Client: The target is a eukaryotic GroES protein, a co-chaperonin. Where does the nanobody sit on it?

Consultant: The modelled site spans the target's N-terminal stretch, strands bearing hydrophobic side chains, and neighbouring loops. All structures and binding effects here are computed estimates that experiments would have to confirm.

Client: The target sequence is: MAQLMSVARRLKPLLDRVLVEKAVTPTVSAGGILLPETTTKVNSGVVVATGPGSKTKDGTLIPCDVKNGDTVLLPEYGGTPVKLEGHEGKEFLLYRNDDILGVLED

The starting nanobody is: EVQLVESGGGLVQPGGSLTLSCAASGFTFRVYIMAWYRQAPGKKRELVAGVDLGGNTEYMDSVKGRFTISRDNAKNSVYLQMNSLRAEDTAVYYCAAMAYSSDDPAYWGQGTLVTVSS

Numbering runs sequentially along each chain, without an antibody scheme. True or false: the binder edit Gly50Arg strengthens predicted binding.

Consultant: False; predicted binding gets weaker. Gly50 in CDR2 only grazes target Met5, and with arginine there is no reliable model of the complex. A long, charged side chain probably fits poorly beside this hydrophobic stretch.

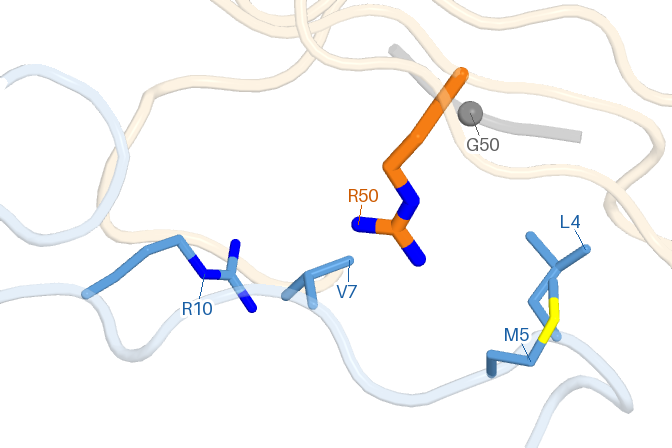
Gly50Arg near target Leu4, Met5 and Val7, with the old side chain gray, the new one orange and target residues blue. Each close-up shows one of several predicted models, with close polar atoms joined by dashes; the text goes by what most predictions agree on, which may be fewer bonds.

Client: Does Tyr59Gly weaken or strengthen binding?

Consultant: Neither; predicted binding is steady. This CDR2 position makes no lasting target contact as tyrosine or glycine, so the ring seems dispensable for the interface. The starting design remains the running best.

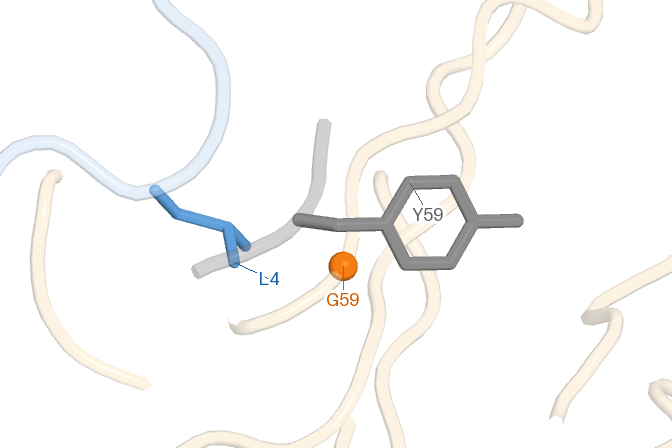
Tyr59Gly near target Leu4.

Client: Does the Glu58Tyr variant represent an improvement?

Consultant: No; modelled binding is neither better nor worse, so Glu58 stays. In CDR2 it rests against target Leu4 and Val7, whereas tyrosine touches and hydrogen-bonds to target Gln3. That looks like an even trade.

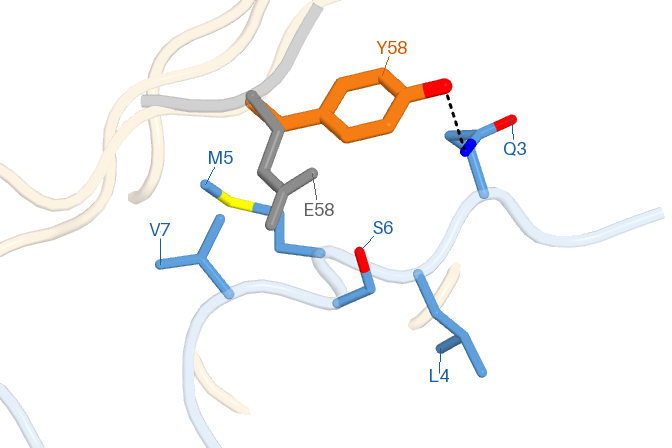
Glu58Tyr beside target Gln3 through Val7.

Client: What happens to affinity when Asp52Lys is introduced?

Consultant: Predicted affinity falls. Asp52 in CDR2 only brushes target Val7 and His87, and the lysine variant cannot be placed with confidence. The reversed charge or extra length may be responsible, but those faint contacts don't settle it.

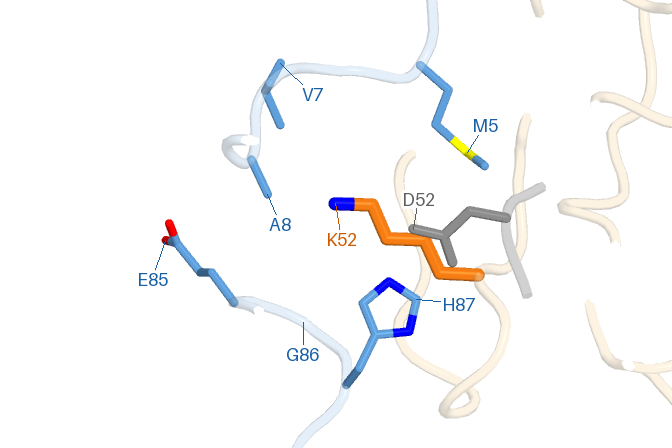
Asp52Lys near target Val7, Glu85 and His87.

Client: Is Ser101Glu better, worse, or the same as the running best?

Consultant: Better in predicted binding, and it becomes the running best. Ser101 in CDR3 lies against target Lys12. Glutamate keeps that contact, adds target Ala49, and hydrogen-bonds to target Asn68 and to both the backbone and side chain of Thr50. Its length apparently brings the carboxylate, a good acceptor, to donors that serine cannot reach.

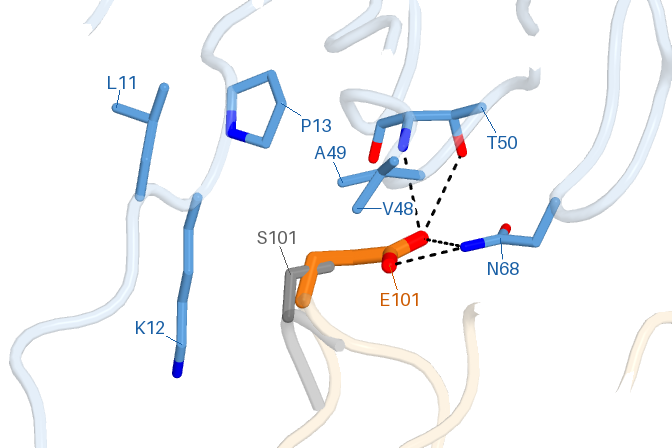
Ser101Glu with target Lys12, Ala49, Thr50 and Asn68.

Client: Summarise the binding consequence of Ala99Leu.

Consultant: Greatly reduced binding is predicted. Ala99 in CDR3 lightly touches target Arg10 and Asn68, while leucine leaves no dependable bound arrangement. Its bulk may displace the adjoining loop residues that grip the target.

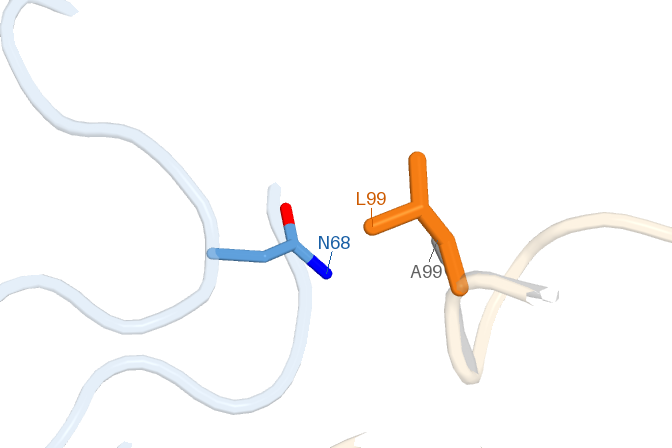
Ala99Leu near target Asn68.

Client: True or false: Thr28His+Asp104Ile strengthens binding.

Consultant: False; computed binding gets weaker. In CDR1, histidine preserves threonine's packing on target Gly69 and the hydrogen bond to its backbone. In CDR3, isoleucine gives up only a faint touch on target Ala2, and binder Glu58 even gains a bond to the backbone of target Val7. The contacts don't explain the decline, and neither edit can be singled out.

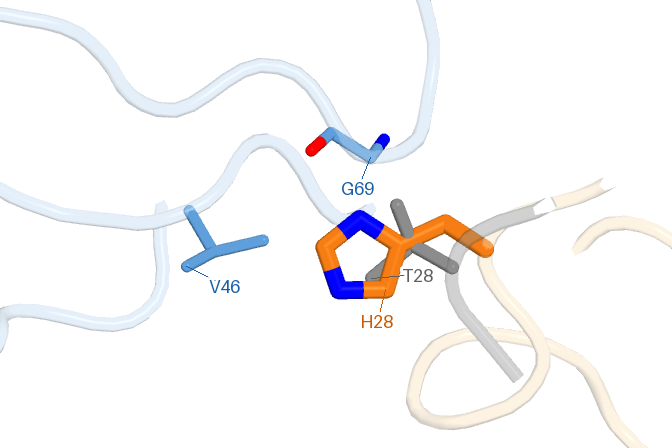
Thr28His near target Val46 and Gly69.

Client: Does Glu101Met+Asp103Ser weaken or strengthen binding?

Consultant: It sharply weakens predicted binding, and no trustworthy complex emerges. Glu101 bonds to target Thr50 and Asn68, while its CDR3 neighbour Asp103 touches target Leu4 and forms salt bridges with Arg10 and Lys12. Removing both carboxylates plausibly strips away the loop's polar anchors, though their shares cannot be separated.

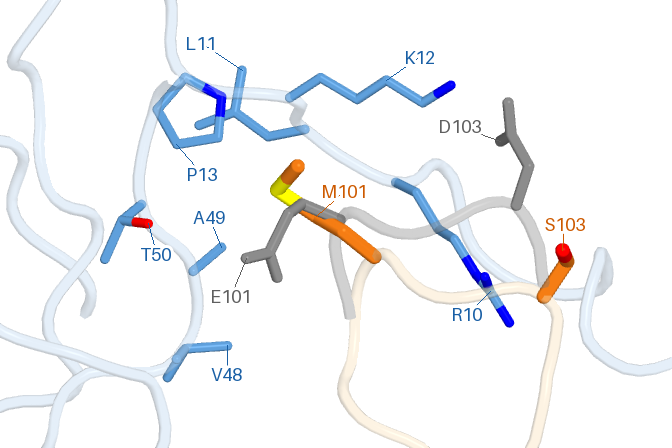
Glu101Met+Asp103Ser with target Arg10, Lys12 and Thr50.

Client: Is the Leu53Lys variant an improvement?

Consultant: No, a large predicted regression. Leu53 in CDR2 leans on target His87, and its backbone hydrogen-bonds to target Lys90. With lysine, the binder's placement becomes uncertain. A positive charge probably suits this spot poorly, with the target's own lysine so close.

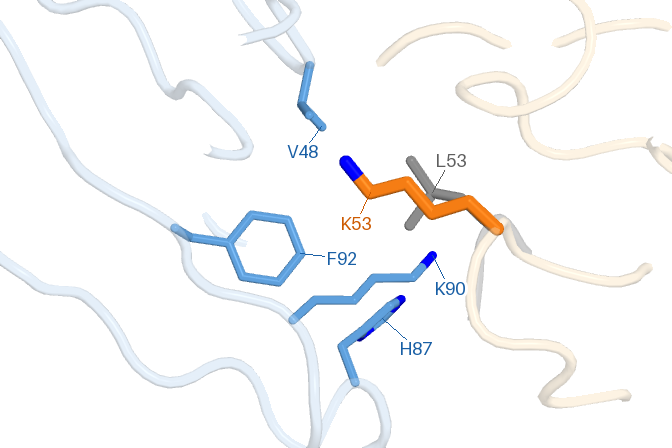
Leu53Lys laid onto the earlier design's pose, near target Val48, His87, Lys90 and Phe92.

Client: What happens to affinity with Glu101Asp?

Consultant: Expected affinity falls. Aspartate retains target Ala49 and Asn68 but loses the Lys12 packing and the bonds to Thr50. Binder Glu58 also loses a hydrogen bond to target Ser6. The charge is unchanged and the side chain is one carbon shorter, which suggests that reach matters.

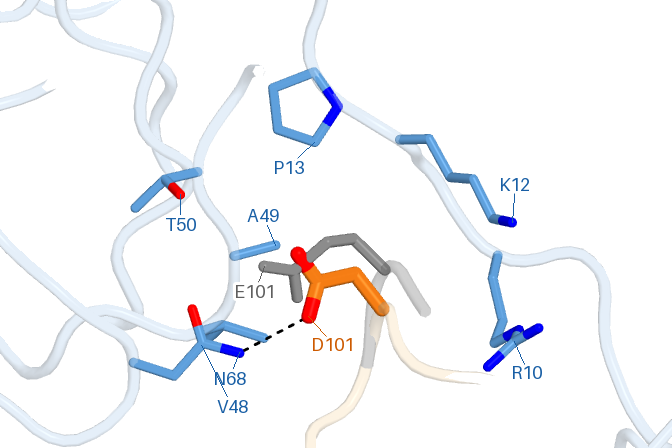
Glu101Asp with target Lys12, Ala49, Thr50 and Asn68.

Client: Is Glu58Gly better, worse, or the same?

Consultant: Better, by prediction, and it joins Ser101Glu in the running best. Glu58 by now lies along target Met5, Ser6 and Val7, hydrogen-bonding to Ser6. Glycine merely skims target Leu4 and Met5, but binder Tyr59 gains a backbone-to-backbone hydrogen bond with Leu4. Removing the side chain may let the main chains settle together.

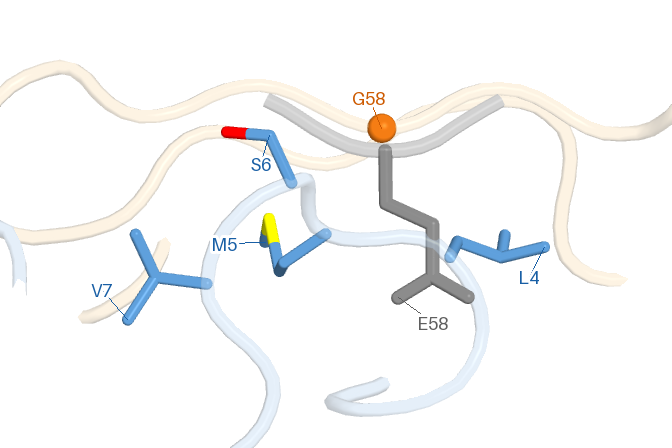
Glu58Gly beside target Leu4 through Val7.

Client: Summarise the binding consequence of Gly58Phe.

Consultant: Reduced binding in the model. The ring makes fuller contact than glycine, against target Met5 and Val7, but binder Tyr59 loses its backbone bond to target Leu4. Room here seems worth more than added hydrophobic contact.

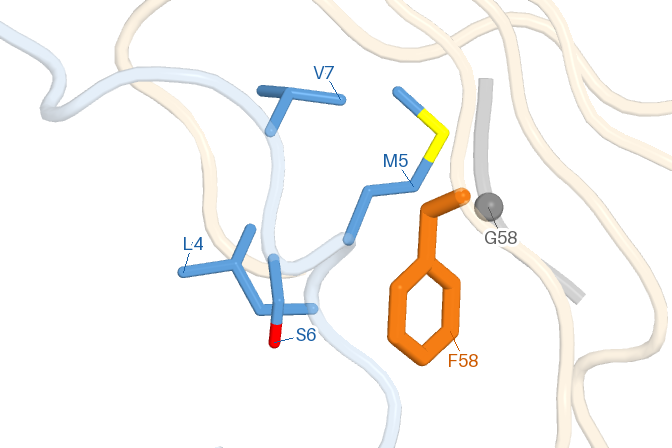
Gly58Phe beside target Leu4, Met5 and Val7.

Client: True or false: Glu101Ser strengthens binding.

Consultant: False; predicted binding gets much weaker. Serine loses the bonds to target Thr50 and Asn68 and scarcely reaches Arg10, Lys12 and Ala49. Binder Tyr32, Leu53 and Tyr59 also lose interactions, suggesting that glutamate helps seat the whole nanobody.

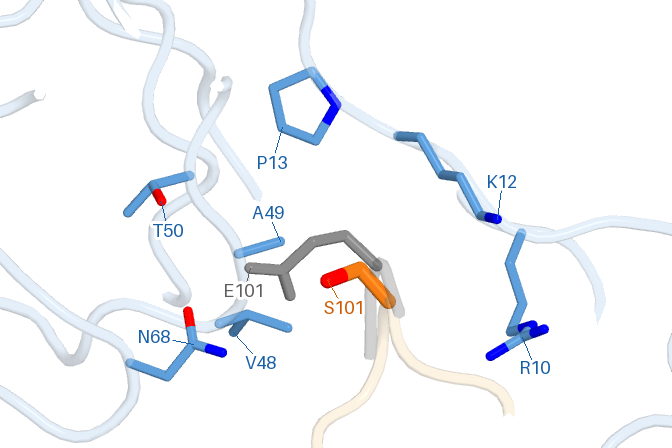
Glu101Ser with target Lys12, Ala49, Thr50 and Asn68.

Client: Does Arg30Asn+Gly54Tyr weaken or strengthen binding?

Consultant: It weakens modelled binding. Neutral asparagine in CDR1 loses arginine's salt bridge to target Glu21. In CDR2, tyrosine replaces a backbone bond to target His87 with packing against His87, Lys90 and Phe92, while binder Val31, Leu53 and Asn56 lose interactions. The missing charge, the new bulk or both could be responsible.

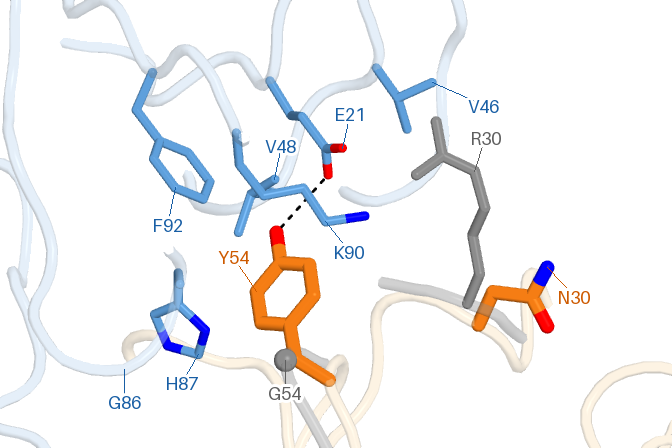
Arg30Asn+Gly54Tyr with target Glu21, His87, Lys90 and Phe92.

Client: Does the Val51Met variant represent an improvement?

Consultant: No, a predicted regression. Either residue at this CDR2 position only grazes target Met5. Binder Asp52 gains contact with that methionine, but Tyr59 loses its backbone bond to target Leu4, so the longer side chain may act indirectly by shifting its neighbours.

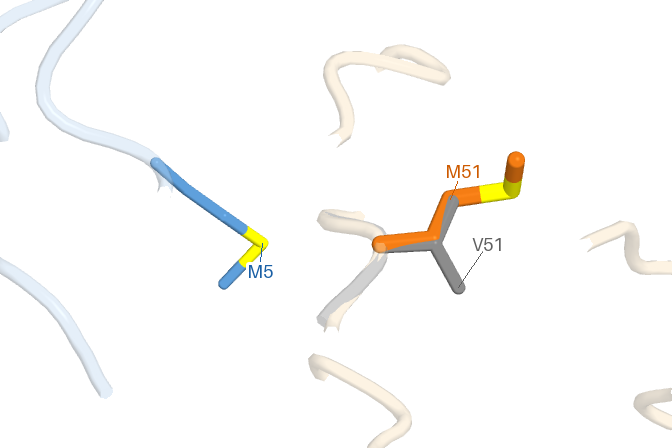
Val51Met near target Met5.

Client: What happens to affinity with Thr57Val?

Consultant: Computed affinity holds steady, and Thr57 stays. This CDR2 threonine shares a main-chain hydrogen bond with target Ser6, which valine only brushes. That bond apparently contributes little overall.

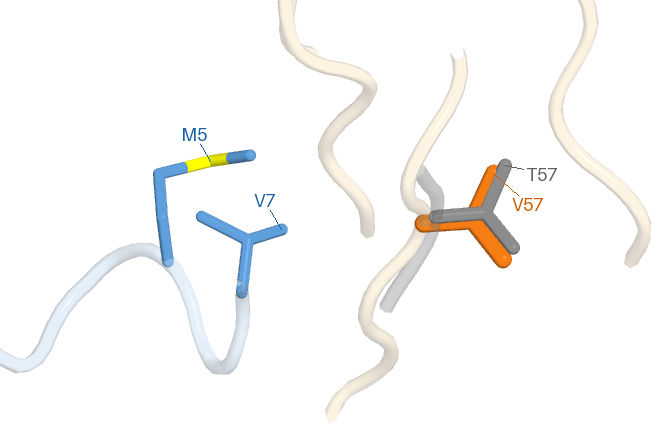
Thr57Val near target Met5 and Val7.

Client: Is Gly50Ala+Glu101Ala better, worse, or the same as the running best?

Consultant: Worse in predicted binding. Ala50 settles against target Met1 and binder Asp52 against target Met5, but Ala101 keeps only the contact with target Lys12. Binder Tyr32, Leu53 and Tyr59 lose interactions too. Losing glutamate's hydrogen bonds is a likely cause, although this pair doesn't isolate it.

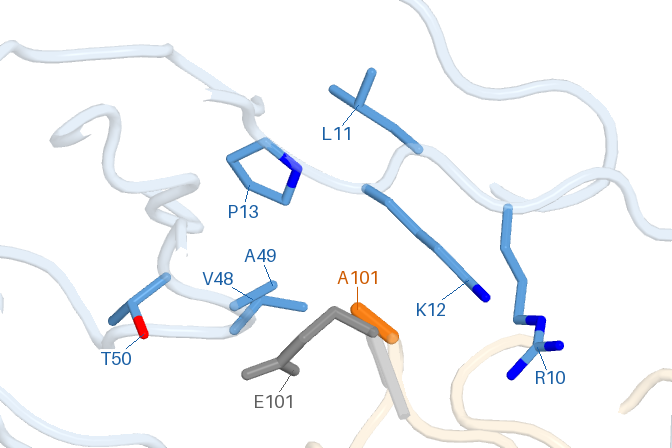
Glu101Ala with target Lys12, Ala49 and Thr50.

Client: Summarise the binding consequence of Gly54Ser+Tyr100Phe.

Consultant: Enhanced binding is predicted, and both edits enter the running best. Ser54 touches and hydrogen-bonds to target His87, where glycine offers only a backbone bond. In CDR3, Phe100 gives up tyrosine's bond to the backbone of target Leu11. It still nestles against target Arg10, Leu11, Leu19 and Val48, and adds Ala49, Leu84 and His87.

Without the hydroxyl, the ring may fit this largely hydrophobic patch better, though neither edit can take sole credit. Binder Leu53 and Asn56 gain packing, while the backbone bonds from Leu53 to target Lys90 and Tyr59 to target Leu4 disappear, so neither bond seems essential.

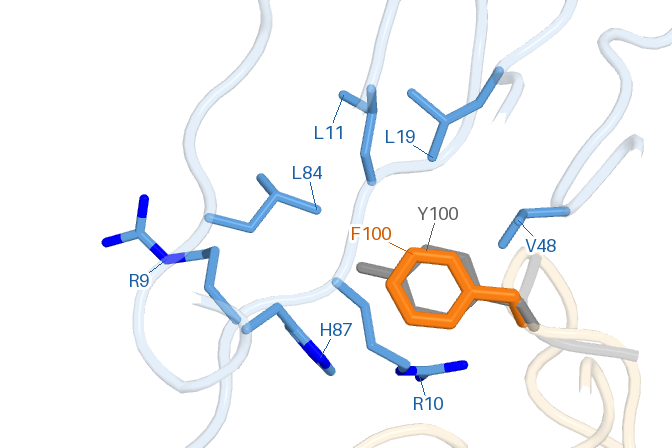
Tyr100Phe among target Arg10, Leu11, Leu19, Val48, Leu84 and His87.

Client: True or false: Ala99Pro+Glu101Gly strengthens binding.

Consultant: False; binding is expected to weaken. Pro99 keeps just a light touch on target Asn68, and Gly101 has no side chain to bond with target Thr50 or Asn68. Binder Phe100 loses target Ala49, although Leu53 gains target Phe92. The missing carboxylate probably matters, and proline may also constrain the loop.

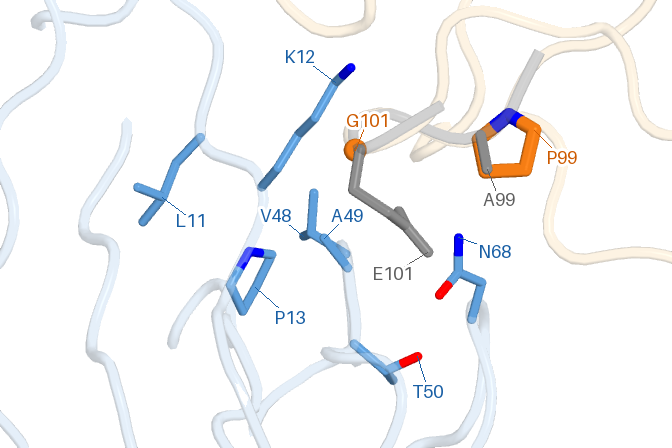
Ala99Pro+Glu101Gly with target Lys12, Ala49, Thr50 and Asn68.

Client: Which design is best overall?

Consultant: The one carrying Gly54Ser+Glu58Gly+Tyr100Phe+Ser101Glu. Its predicted binding is far better than the starting design's, and its interface is modelled with confidence.

Its sequence is: EVQLVESGGGLVQPGGSLTLSCAASGFTFRVYIMAWYRQAPGKKRELVAGVDLSGNTGYMDSVKGRFTISRDNAKNSVYLQMNSLRAEDTAVYYCAAMAFESDDPAYWGQGTLVTVSS

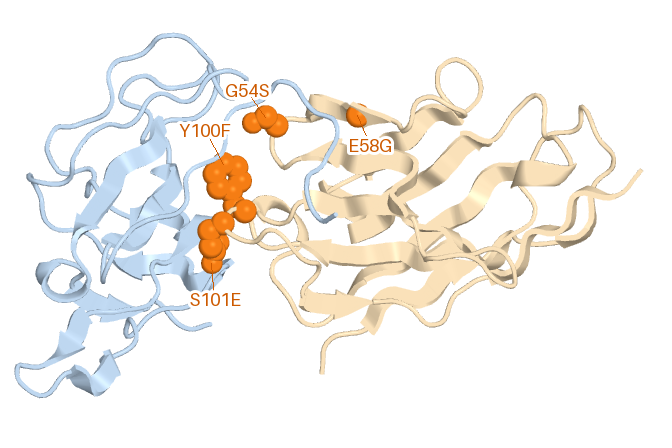
The final complex, with the target pale blue, the binder pale orange and side chains that differ from the start as orange spheres.

Client: What does this target want from a binder?

Consultant: The predictions favor a CDR3 that combines an aromatic anchor with acidic side chains. Phe100 covers the patch around target Leu11, Leu19 and Val48, Glu101 reaches target Thr50 and Asn68, and Asp103 pairs with target Arg10 and Lys12. The evidence is clearest for Glu101, where even aspartate falls short.

In CDR2, they favor hydrophobic Leu53 against target Val48 and Lys90, glycine at 58 and, alongside Phe100, a small polar serine at 54 beside target His87. CDR1 adds support, including Arg30's salt bridge to target Glu21.

They argue against bulky replacements at binder positions 50 and 99, phenylalanine in place of Gly58, methionine at 51, lysine at 52 or 53, and shortening or neutralising Glu101.